The target is a tRNA ligase phosphodiesterase domain-containing protein.

Target sequence: MQPSTSKGILWGVIQSPLTIPKRYPYGTPHHITLQFGVEREDWKHLEGVEFQASTLYEAWNSKIQAMTVRIPPSIPCQIKTPHISISWRDGVKPYESNLMLASEFDSQIIVSAYKFKIEFLEWIA

Starting minibinder sequence: QKYSPEGRAAAEKAMEEFPASVARIKASKDPSERIREAIKTIKILIKDPAESAEPLIEILKLGNQIHDENPEAEELRKVINKSAKILFEALAAQ

Structure prediction before any mutation:
Amino acid sequence: MQPSTSKGILWGVIQSPLTIPKRYPYGTPHHITLQFGVEREDWKHLEGVEFQASTLYEAWNSKIQAMTVRIPPSIPCQIKTPHISISWRDGVKPYESNLMLASEFDSQIIVSAYKFKIEFLEWIA
Amino acid sequence: QKYSPEGRAAAEKAMEEFPASVARIKASKDPSERIREAIKTIKILIKDPAESAEPLIEILKLGNQIHDENPEAEELRKVINKSAKILFEALAAQ
């Protein structure tokens, strides 16, 4: 069966420096996931759109560190708690930030603003 | 969740009294009183998180400082973390 879809991730790539001390050895702040596992053609009109998003709190647990960001209402996001993954322990994957943010974590209020540009990461079939 | 009229009224009163509440917490030299008053203030303001957002951010920051000074304050830690999540959700819904 040949792959027939241009699926991937619509994400906001950070355009301004995010300076927060890393708690773990791995990771570099890069993006906010907006739409996961979607068809590029359905979202192509948003590629290149720039937006600003405000942080509210840093969250971490024993494995991973993330920063929550509030997405402007004009930017469609399917993620319950939009965030930037900052750092993690060896063997931990950045998507585990969603699990942490839905369960237990430690937090610190950090209110700041950063710029993002919407890009599409196409999965290679 | 839906806000109750009683919860909203309590949050409004807490917002009016908020400068005095912060001053009282900052002036106290008793760590237990600082912890207790911070928890109390957060729990009232969070009953109307959208309208209380600015004082909530301020009291949560103060709560972070109090917890840094008192790392054993488990209830304060839990109240801060839960309230940050509720506030985020309320602001995201606007």

Every structure and binding outcome described here comes from computational prediction, not from measurement.

## Variant 1: A84M

In helix 4 of the starting binder, A84 rests against target Y57. What does the longer side chain of A84M do to binding?

Prediction: The edit is expected to reduce affinity, so the starting design remains the running best. The methionine keeps Y57 and reaches target S107, Q108 and I109. Binder K85 gains a hydrogen bond to the backbone of target S103, while binder N81 loses one to the backbone of S107. These mixed changes do not clearly explain the result.

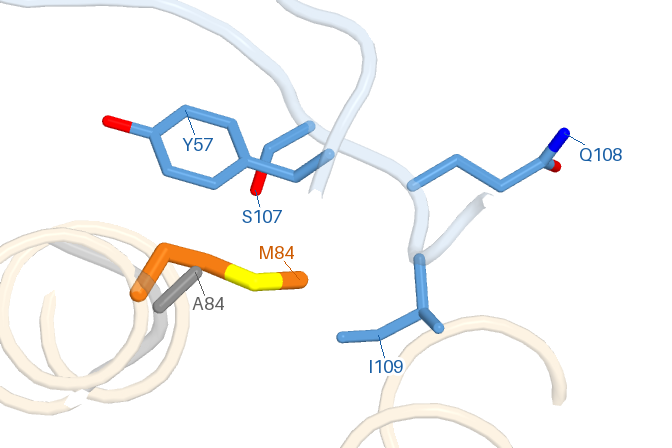
A84M beside target Y57, S107, Q108 and I109, with the old side chain in gray, the new one in orange and target residues in blue. The close-ups each come from a single predicted structure, whose polar contacts are dashed; only those that persist from model to model count as bonds in the text.

## Variant 2: I57V, N64T, L91M

In binder helix 3, I57 touches target L56 and V111, while N64 lies against target Q108 and hydrogen bonds to the backbone of S107 and I109. Binder L91, in helix 4, meets target R70. How do I57V, N64T and L91M fare together?

Prediction: They are predicted to diminish binding sharply, leaving no reliable placement of the binder. Threonine may be unable to reproduce asparagine's bonds to the target strand, but any of the edits could be responsible.

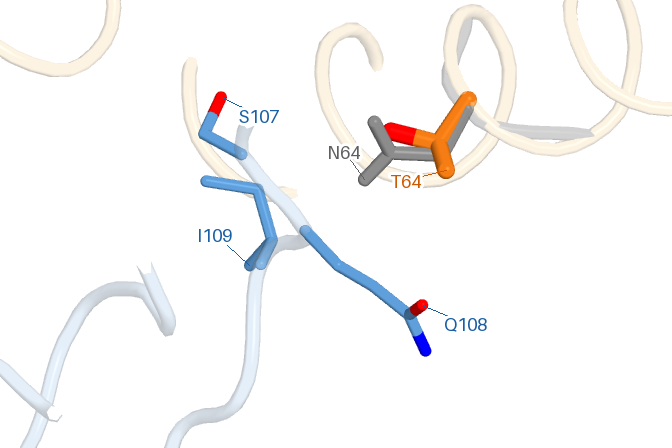
N64T laid onto the earlier design's pose, near target S107, Q108 and I109.

## Variant 3: L60V

Binder L60, in helix 3, makes a nonpolar contact with target I109. What follows from shortening it with L60V?

Prediction: A large reduction in affinity is expected, and the binder's position becomes uncertain. Valine may fall short of I109, and its branching next to the backbone suits a helix less well.

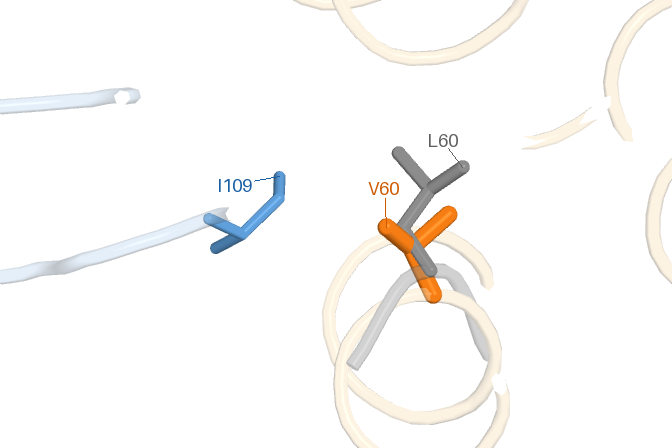
L60V with target I109.

## Variant 4: K85G

Binder K85, in helix 4, lies along target F105. What happens when K85G removes the side chain?

Prediction: The edit is predicted to diminish binding greatly, and no dependable complex emerges. Glycine offers neither lysine's charge nor its hydrocarbon stem to cover the aromatic ring, and it may also loosen the helix.

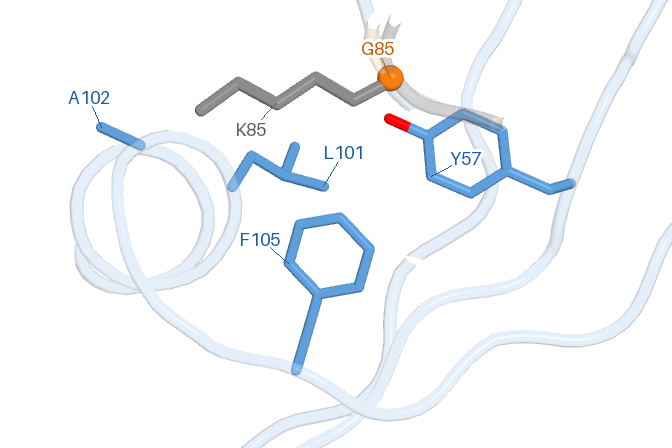
K85G placed on the earlier design's pose, with target Y57, L101, A102 and F105.

## Variant 5: L60F, K61I, R77K

Binder L60 and K61 both touch target I109, and binder R77, in helix 4, forms a salt bridge with target D106. What is the joint effect of L60F, K61I and R77K?

Prediction: This combination is expected to reduce affinity severely, with the binding arrangement unresolved. The new shapes may fit poorly around I109, and lysine keeps arginine's charge but has less reach. The individual effects cannot be separated.

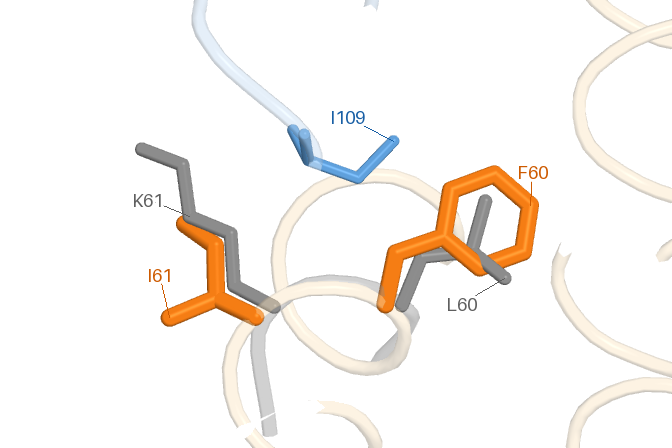
K61I and L60F overlaid on the earlier design's pose, beside target I109.

## Variant 6: K85E

K85E reverses the charge of the binder lysine that lies against target F105. How does binding respond?

Prediction: The reversal is predicted to diminish binding steeply, and the binder cannot be placed with confidence. Glutamate has a shorter nonpolar stem, and its charge may be unwelcome near target E104 and D106. Together with K85G, this suggests that lysine's length, its charge or both matter.

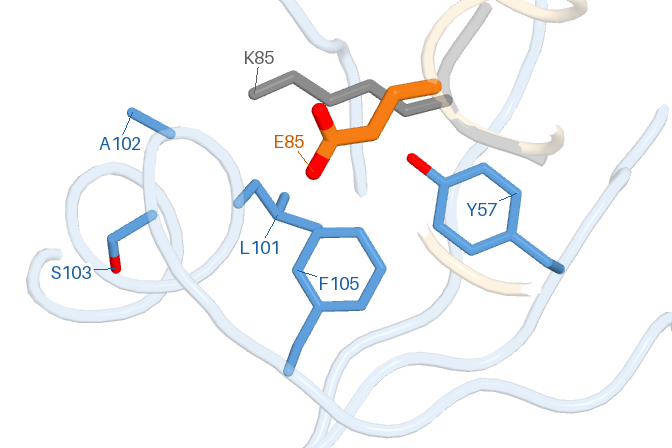
K85E on the earlier design's pose, among target Y57, L101, A102, S103 and F105.

## Variant 7: I57V, K61I, Q94R

Binder I57 contacts target L56 and V111, and binder K61 contacts target I109. Q94, at the binder's tail, has no lasting partner on the target. What do I57V, K61I and Q94R do?

Prediction: Together they are expected to reduce affinity greatly, and the modelled complex is unreliable. Poorer helix 3 packing is a plausible cause, although neither I57V nor K61I is tested alone.

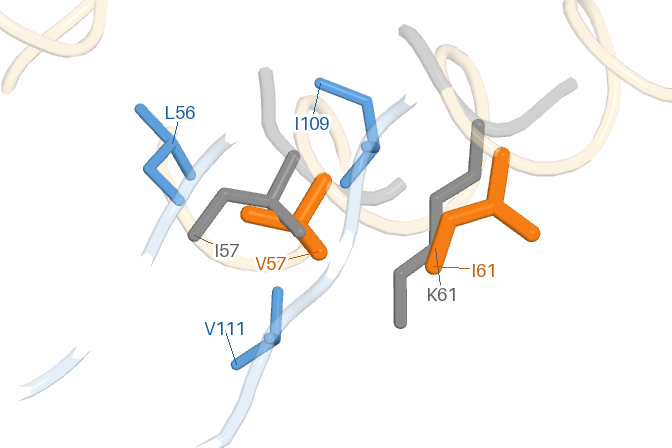
I57V and K61I with target L56, I109 and V111.

## Variant 8: L60I

L60I keeps the size of the binder residue touching target I109 but moves its branch point. What is the effect?

Prediction: Even this edit is predicted to diminish binding heavily, with no settled docking position. Like valine, isoleucine branches beside the backbone, so the position seems to need leucine's shape or helix preference as well as its nonpolar character.

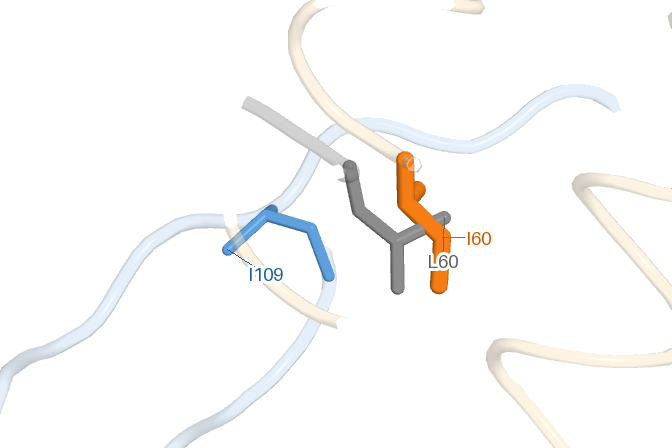
L60I next to target I109.

## Variant 9: F88W

Binder F88, in helix 4, sits in a pocket formed by target L56, Y57, T68, V69, R70, T81 and P82. How does the larger ring system of F88W fare?

Prediction: It is expected to reduce affinity drastically, and no trustworthy complex results. The pocket probably fits phenylalanine too closely to accept tryptophan's extra bulk and polar ring nitrogen.

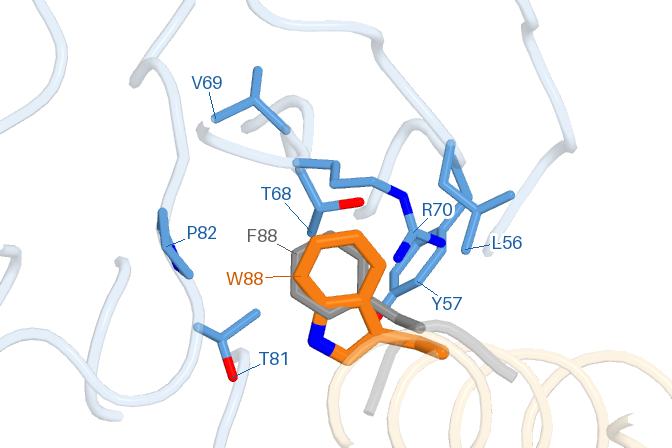
F88W among target L56, Y57, T68, V69, R70, T81 and P82.

## Variant 10: I57F, I80H, L91V

Binder I57 meets target L56 and V111. In binder helix 4, I80 only grazes target S107, and L91 touches target R70. What comes of I57F, I80H and L91V?

Prediction: The set is predicted to diminish binding strongly, leaving the binder's orientation in doubt. A ring at 57 could crowd the target, histidine could disturb local packing, and valine could fall short of R70. None is isolated as the cause.

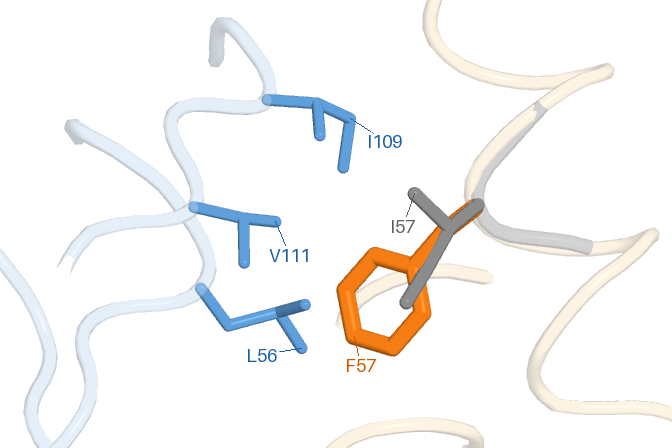
I57F superimposed on the earlier design's pose, with target L56, I109 and V111.

## Variant 11: L60F, K61F, L87Y

Binder L60 and K61 flank target I109, while binder L87, in helix 4, touches target L56. What happens when L60F, K61F and L87Y make all of them aromatic?

Prediction: A major reduction in affinity is expected, without a credible bound arrangement. Rigid rings may be too bulky against these aliphatic target residues, though the variant does not show which edit matters.

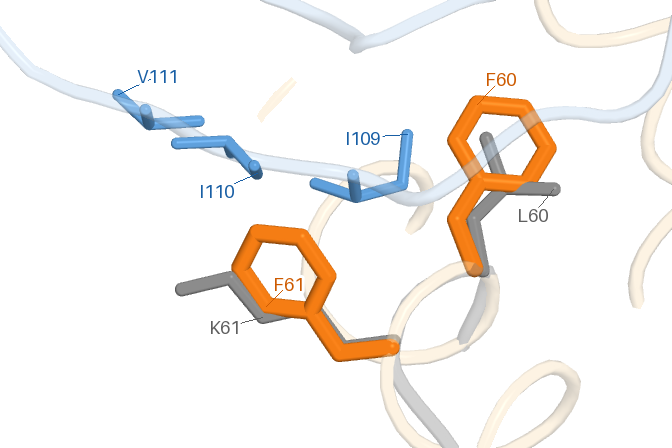
K61F and L60F laid onto the earlier design's pose, near target I109, I110 and V111.

## Variant 12: K85W, L87V, F88T

Along binder helix 4, K85 covers target F105, L87 touches target L56, and F88 fills the pocket beside target Y57 and R70. How do K85W, L87V and F88T change binding?

Prediction: They are predicted to diminish binding profoundly, and the interface cannot be modelled reliably. Small, polar threonine would likely leave the pocket underfilled, but the other edits may contribute too.

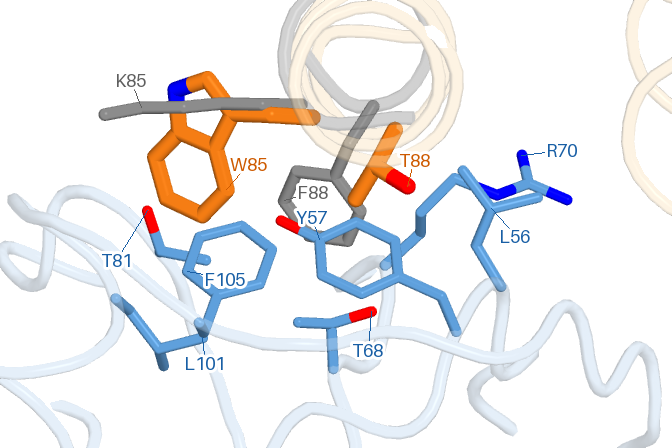
F88T and K85W on the earlier design's pose, with target L56, Y57, T68, R70, T81, L101 and F105.

## Variant 13: N81Q

Binder N81, in helix 4, touches target F105 and D106 and hydrogen bonds to the backbone of F105 and S107, as well as to the S107 side chain. What does lengthening it with N81Q do?

Prediction: The edit is expected to reduce affinity by a wide margin, and the binder finds no well-defined position. Glutamine retains the amide, but its extra carbon probably carries that group past the spot where asparagine fits.

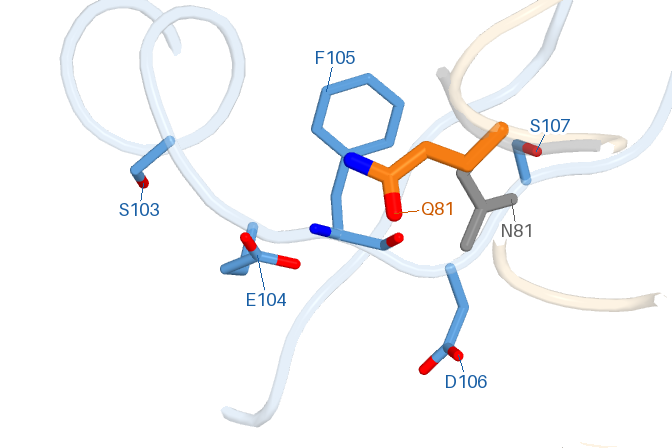
N81Q alongside target S103, E104, F105, D106 and S107.

## Variant 14: I80L, K85M, L87F

Binder I80 brushes target S107, K85 lies against target F105, and L87 contacts target L56. What is the outcome of I80L, K85M and L87F?

Prediction: These edits are predicted to diminish binding substantially, with no convincing placement on the target. Methionine preserves much of lysine's stem but lacks its charged tip, which would fit a role for that tip. The accompanying edits prevent a firm conclusion.

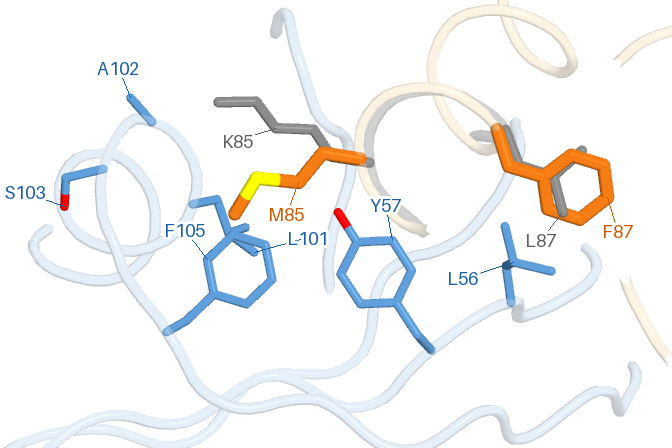
K85M and L87F overlaid on the earlier design's pose, with target L56, Y57, L101, A102, S103 and F105.

## Variant 15: A92Q

Binder A92, near the end of helix 4, makes no persistent contact with the target. What does the longer, polar side chain of A92Q do?

Prediction: It is expected to enhance affinity, and this variant becomes the running best. The glutamine lies against target R70 and hydrogen bonds to the backbone of target I71. It probably helps by extending the interface at its edge while leaving the close-fitting core in place.

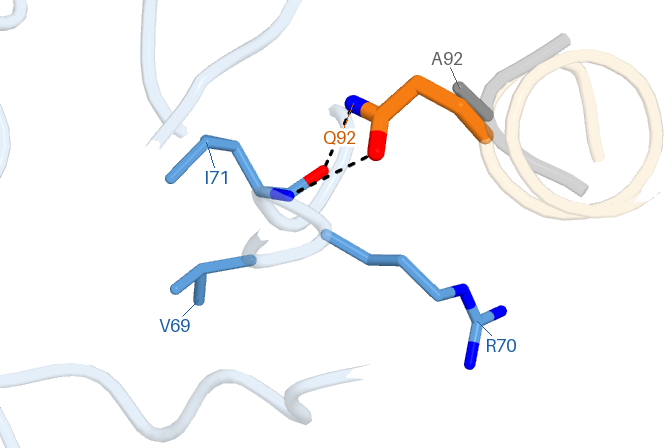
A92Q near target V69, R70 and I71.

## Variant 16: Q92E

In the running best, binder Q92 touches target R70 and bonds to the I71 backbone. How does the similarly sized but negatively charged side chain of Q92E compare?

Prediction: The edit is predicted to diminish binding sharply, so Q92 stays. Glutamate forms a salt bridge with R70 but loses the bond to I71. Unlike glutamine, charged glutamate cannot donate a hydrogen bond, and the salt bridge apparently fails to offset that loss and the cost of shedding water.

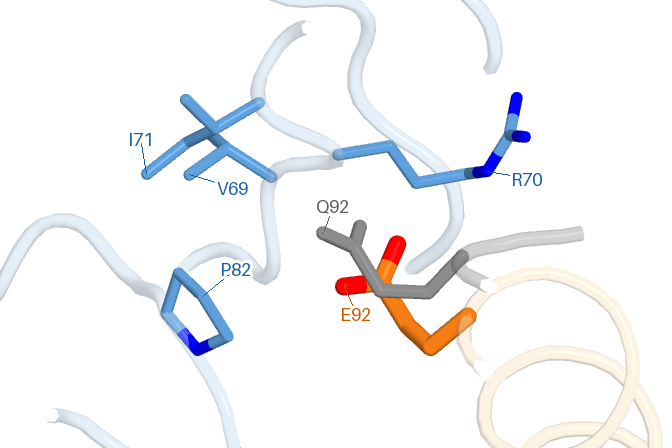
Q92E with target V69, R70, I71 and P82.

## Variant 17: L87M

Binder L87 rests against target L56. What happens when L87M supplies an unbranched nonpolar side chain?

Prediction: Affinity is expected to stay about the same, and the running best keeps L87. Methionine still touches L56, suggesting that a flexible side chain of similar volume can do the same job.

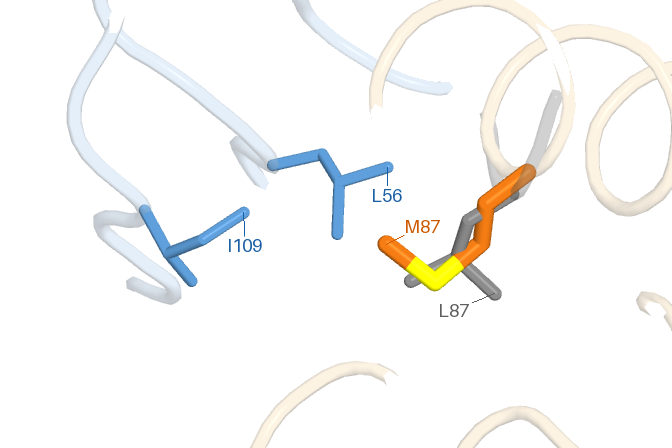
L87M beside target L56 and I109.

## Variant 18: N81H

In the running best, binder N81 touches target F105 and hydrogen bonds to its backbone and to target S107. What does the polar ring of N81H do here?

Prediction: The edit is expected to reduce affinity greatly. Histidine contacts target E104 and F105 but makes neither hydrogen bond, and binder N64 also loses its bond to the S107 backbone. As with glutamine, a larger side chain seems to fit poorly, here perhaps shifting the binder along the target strand.

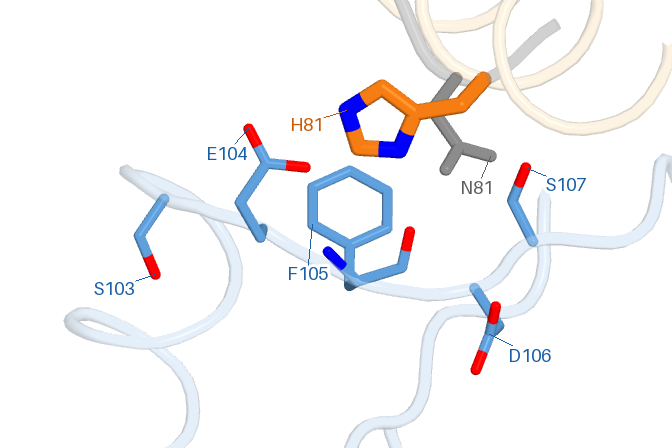
N81H with target S103, E104, F105, D106 and S107.

## Variant 19: V22I, H67Y, A84M

Binder V22, in helix 1, and H67, in helix 3, have no regular contact with the target, while A84 touches target Y57. How do V22I, H67Y and A84M fare in the design carrying Q92?

Prediction: The combination is predicted to boost binding and becomes the running best. M84 contacts target Y57, S107 and I109, while I22 and Y67 still have no stable target partners. Binder K85 gains a hydrogen bond to the target S103 backbone, binder L91 reaches target L56, and binder N81 loses its bond to S107.

A84M alone is expected to reduce affinity in the starting design, so the credit cannot simply go to methionine. Its added packing may pay off only alongside Q92, or the other edits may support the binder's fold.

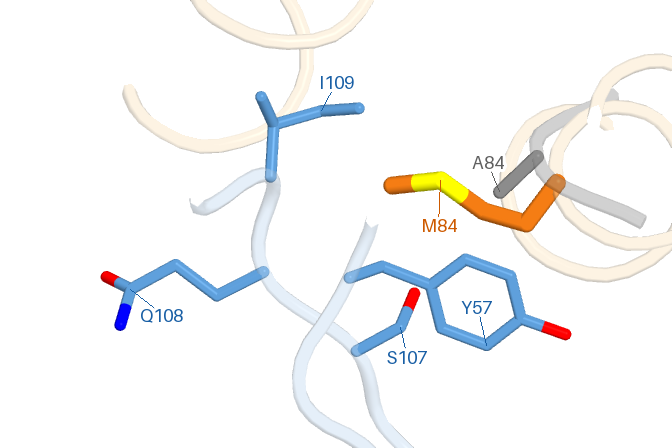
A84M with target Y57, S107, Q108 and I109.

## What this target wants from a binder

The best design overall is variant 19, which carries V22I, H67Y, A84M and A92Q. Its interface is modelled with confidence, and it is predicted to bind far better than the starting design.

Final sequence: QKYSPEGRAAAEKAMEEFPASIARIKASKDPSERIREAIKTIKILIKDPAESAEPLIEILKLGNQIYDENPEAEELRKVINKSMKILFEALQAQ

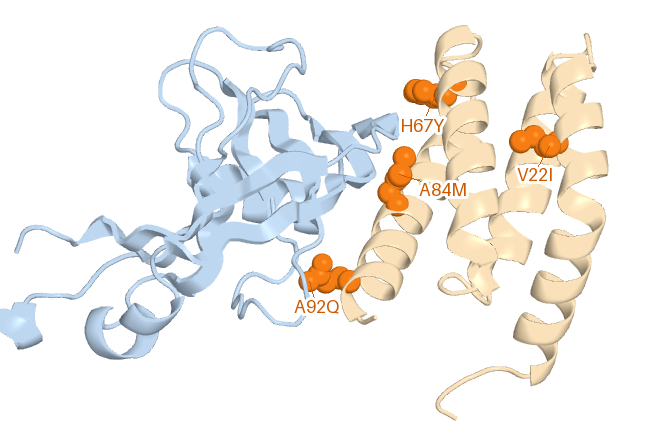
The whole final complex, with the target in pale blue, the binder in pale orange and side chains that differ from the start as orange spheres.

The predictions favor closely fitted nonpolar contacts from binder helices 3 and 4. Phenylalanine at 88 fills the pocket around target L56, Y57 and R70, and leucine at 60 meets target I109. Position 87 accepts leucine or methionine against L56. Binder I57, K61 and L91 complete this surface, although they are changed only in combinations. Methionine at 84 is favored only in the company of the other retained edits.

Around that core, the predictions favor polar side chains that reach the target's backbone: asparagine at 64 for S107 and I109, glutamine at 92 for I71, and lysine at 85 for S103, with its stem along F105. Binder R77 pairs with target D106, though its contribution is not tested alone. Asparagine is preferred at 81 even though it retains only its F105 contact in the final model, so its small size may matter as well as its hydrogen bonding.

The predictions weigh against valine or isoleucine at 60, larger side chains at 81, glycine or glutamate at 85, tryptophan at 88 and glutamate at 92. On this target, they favor preserving the shapes of the core side chains and adding a neutral hydrogen bond donor at the edge.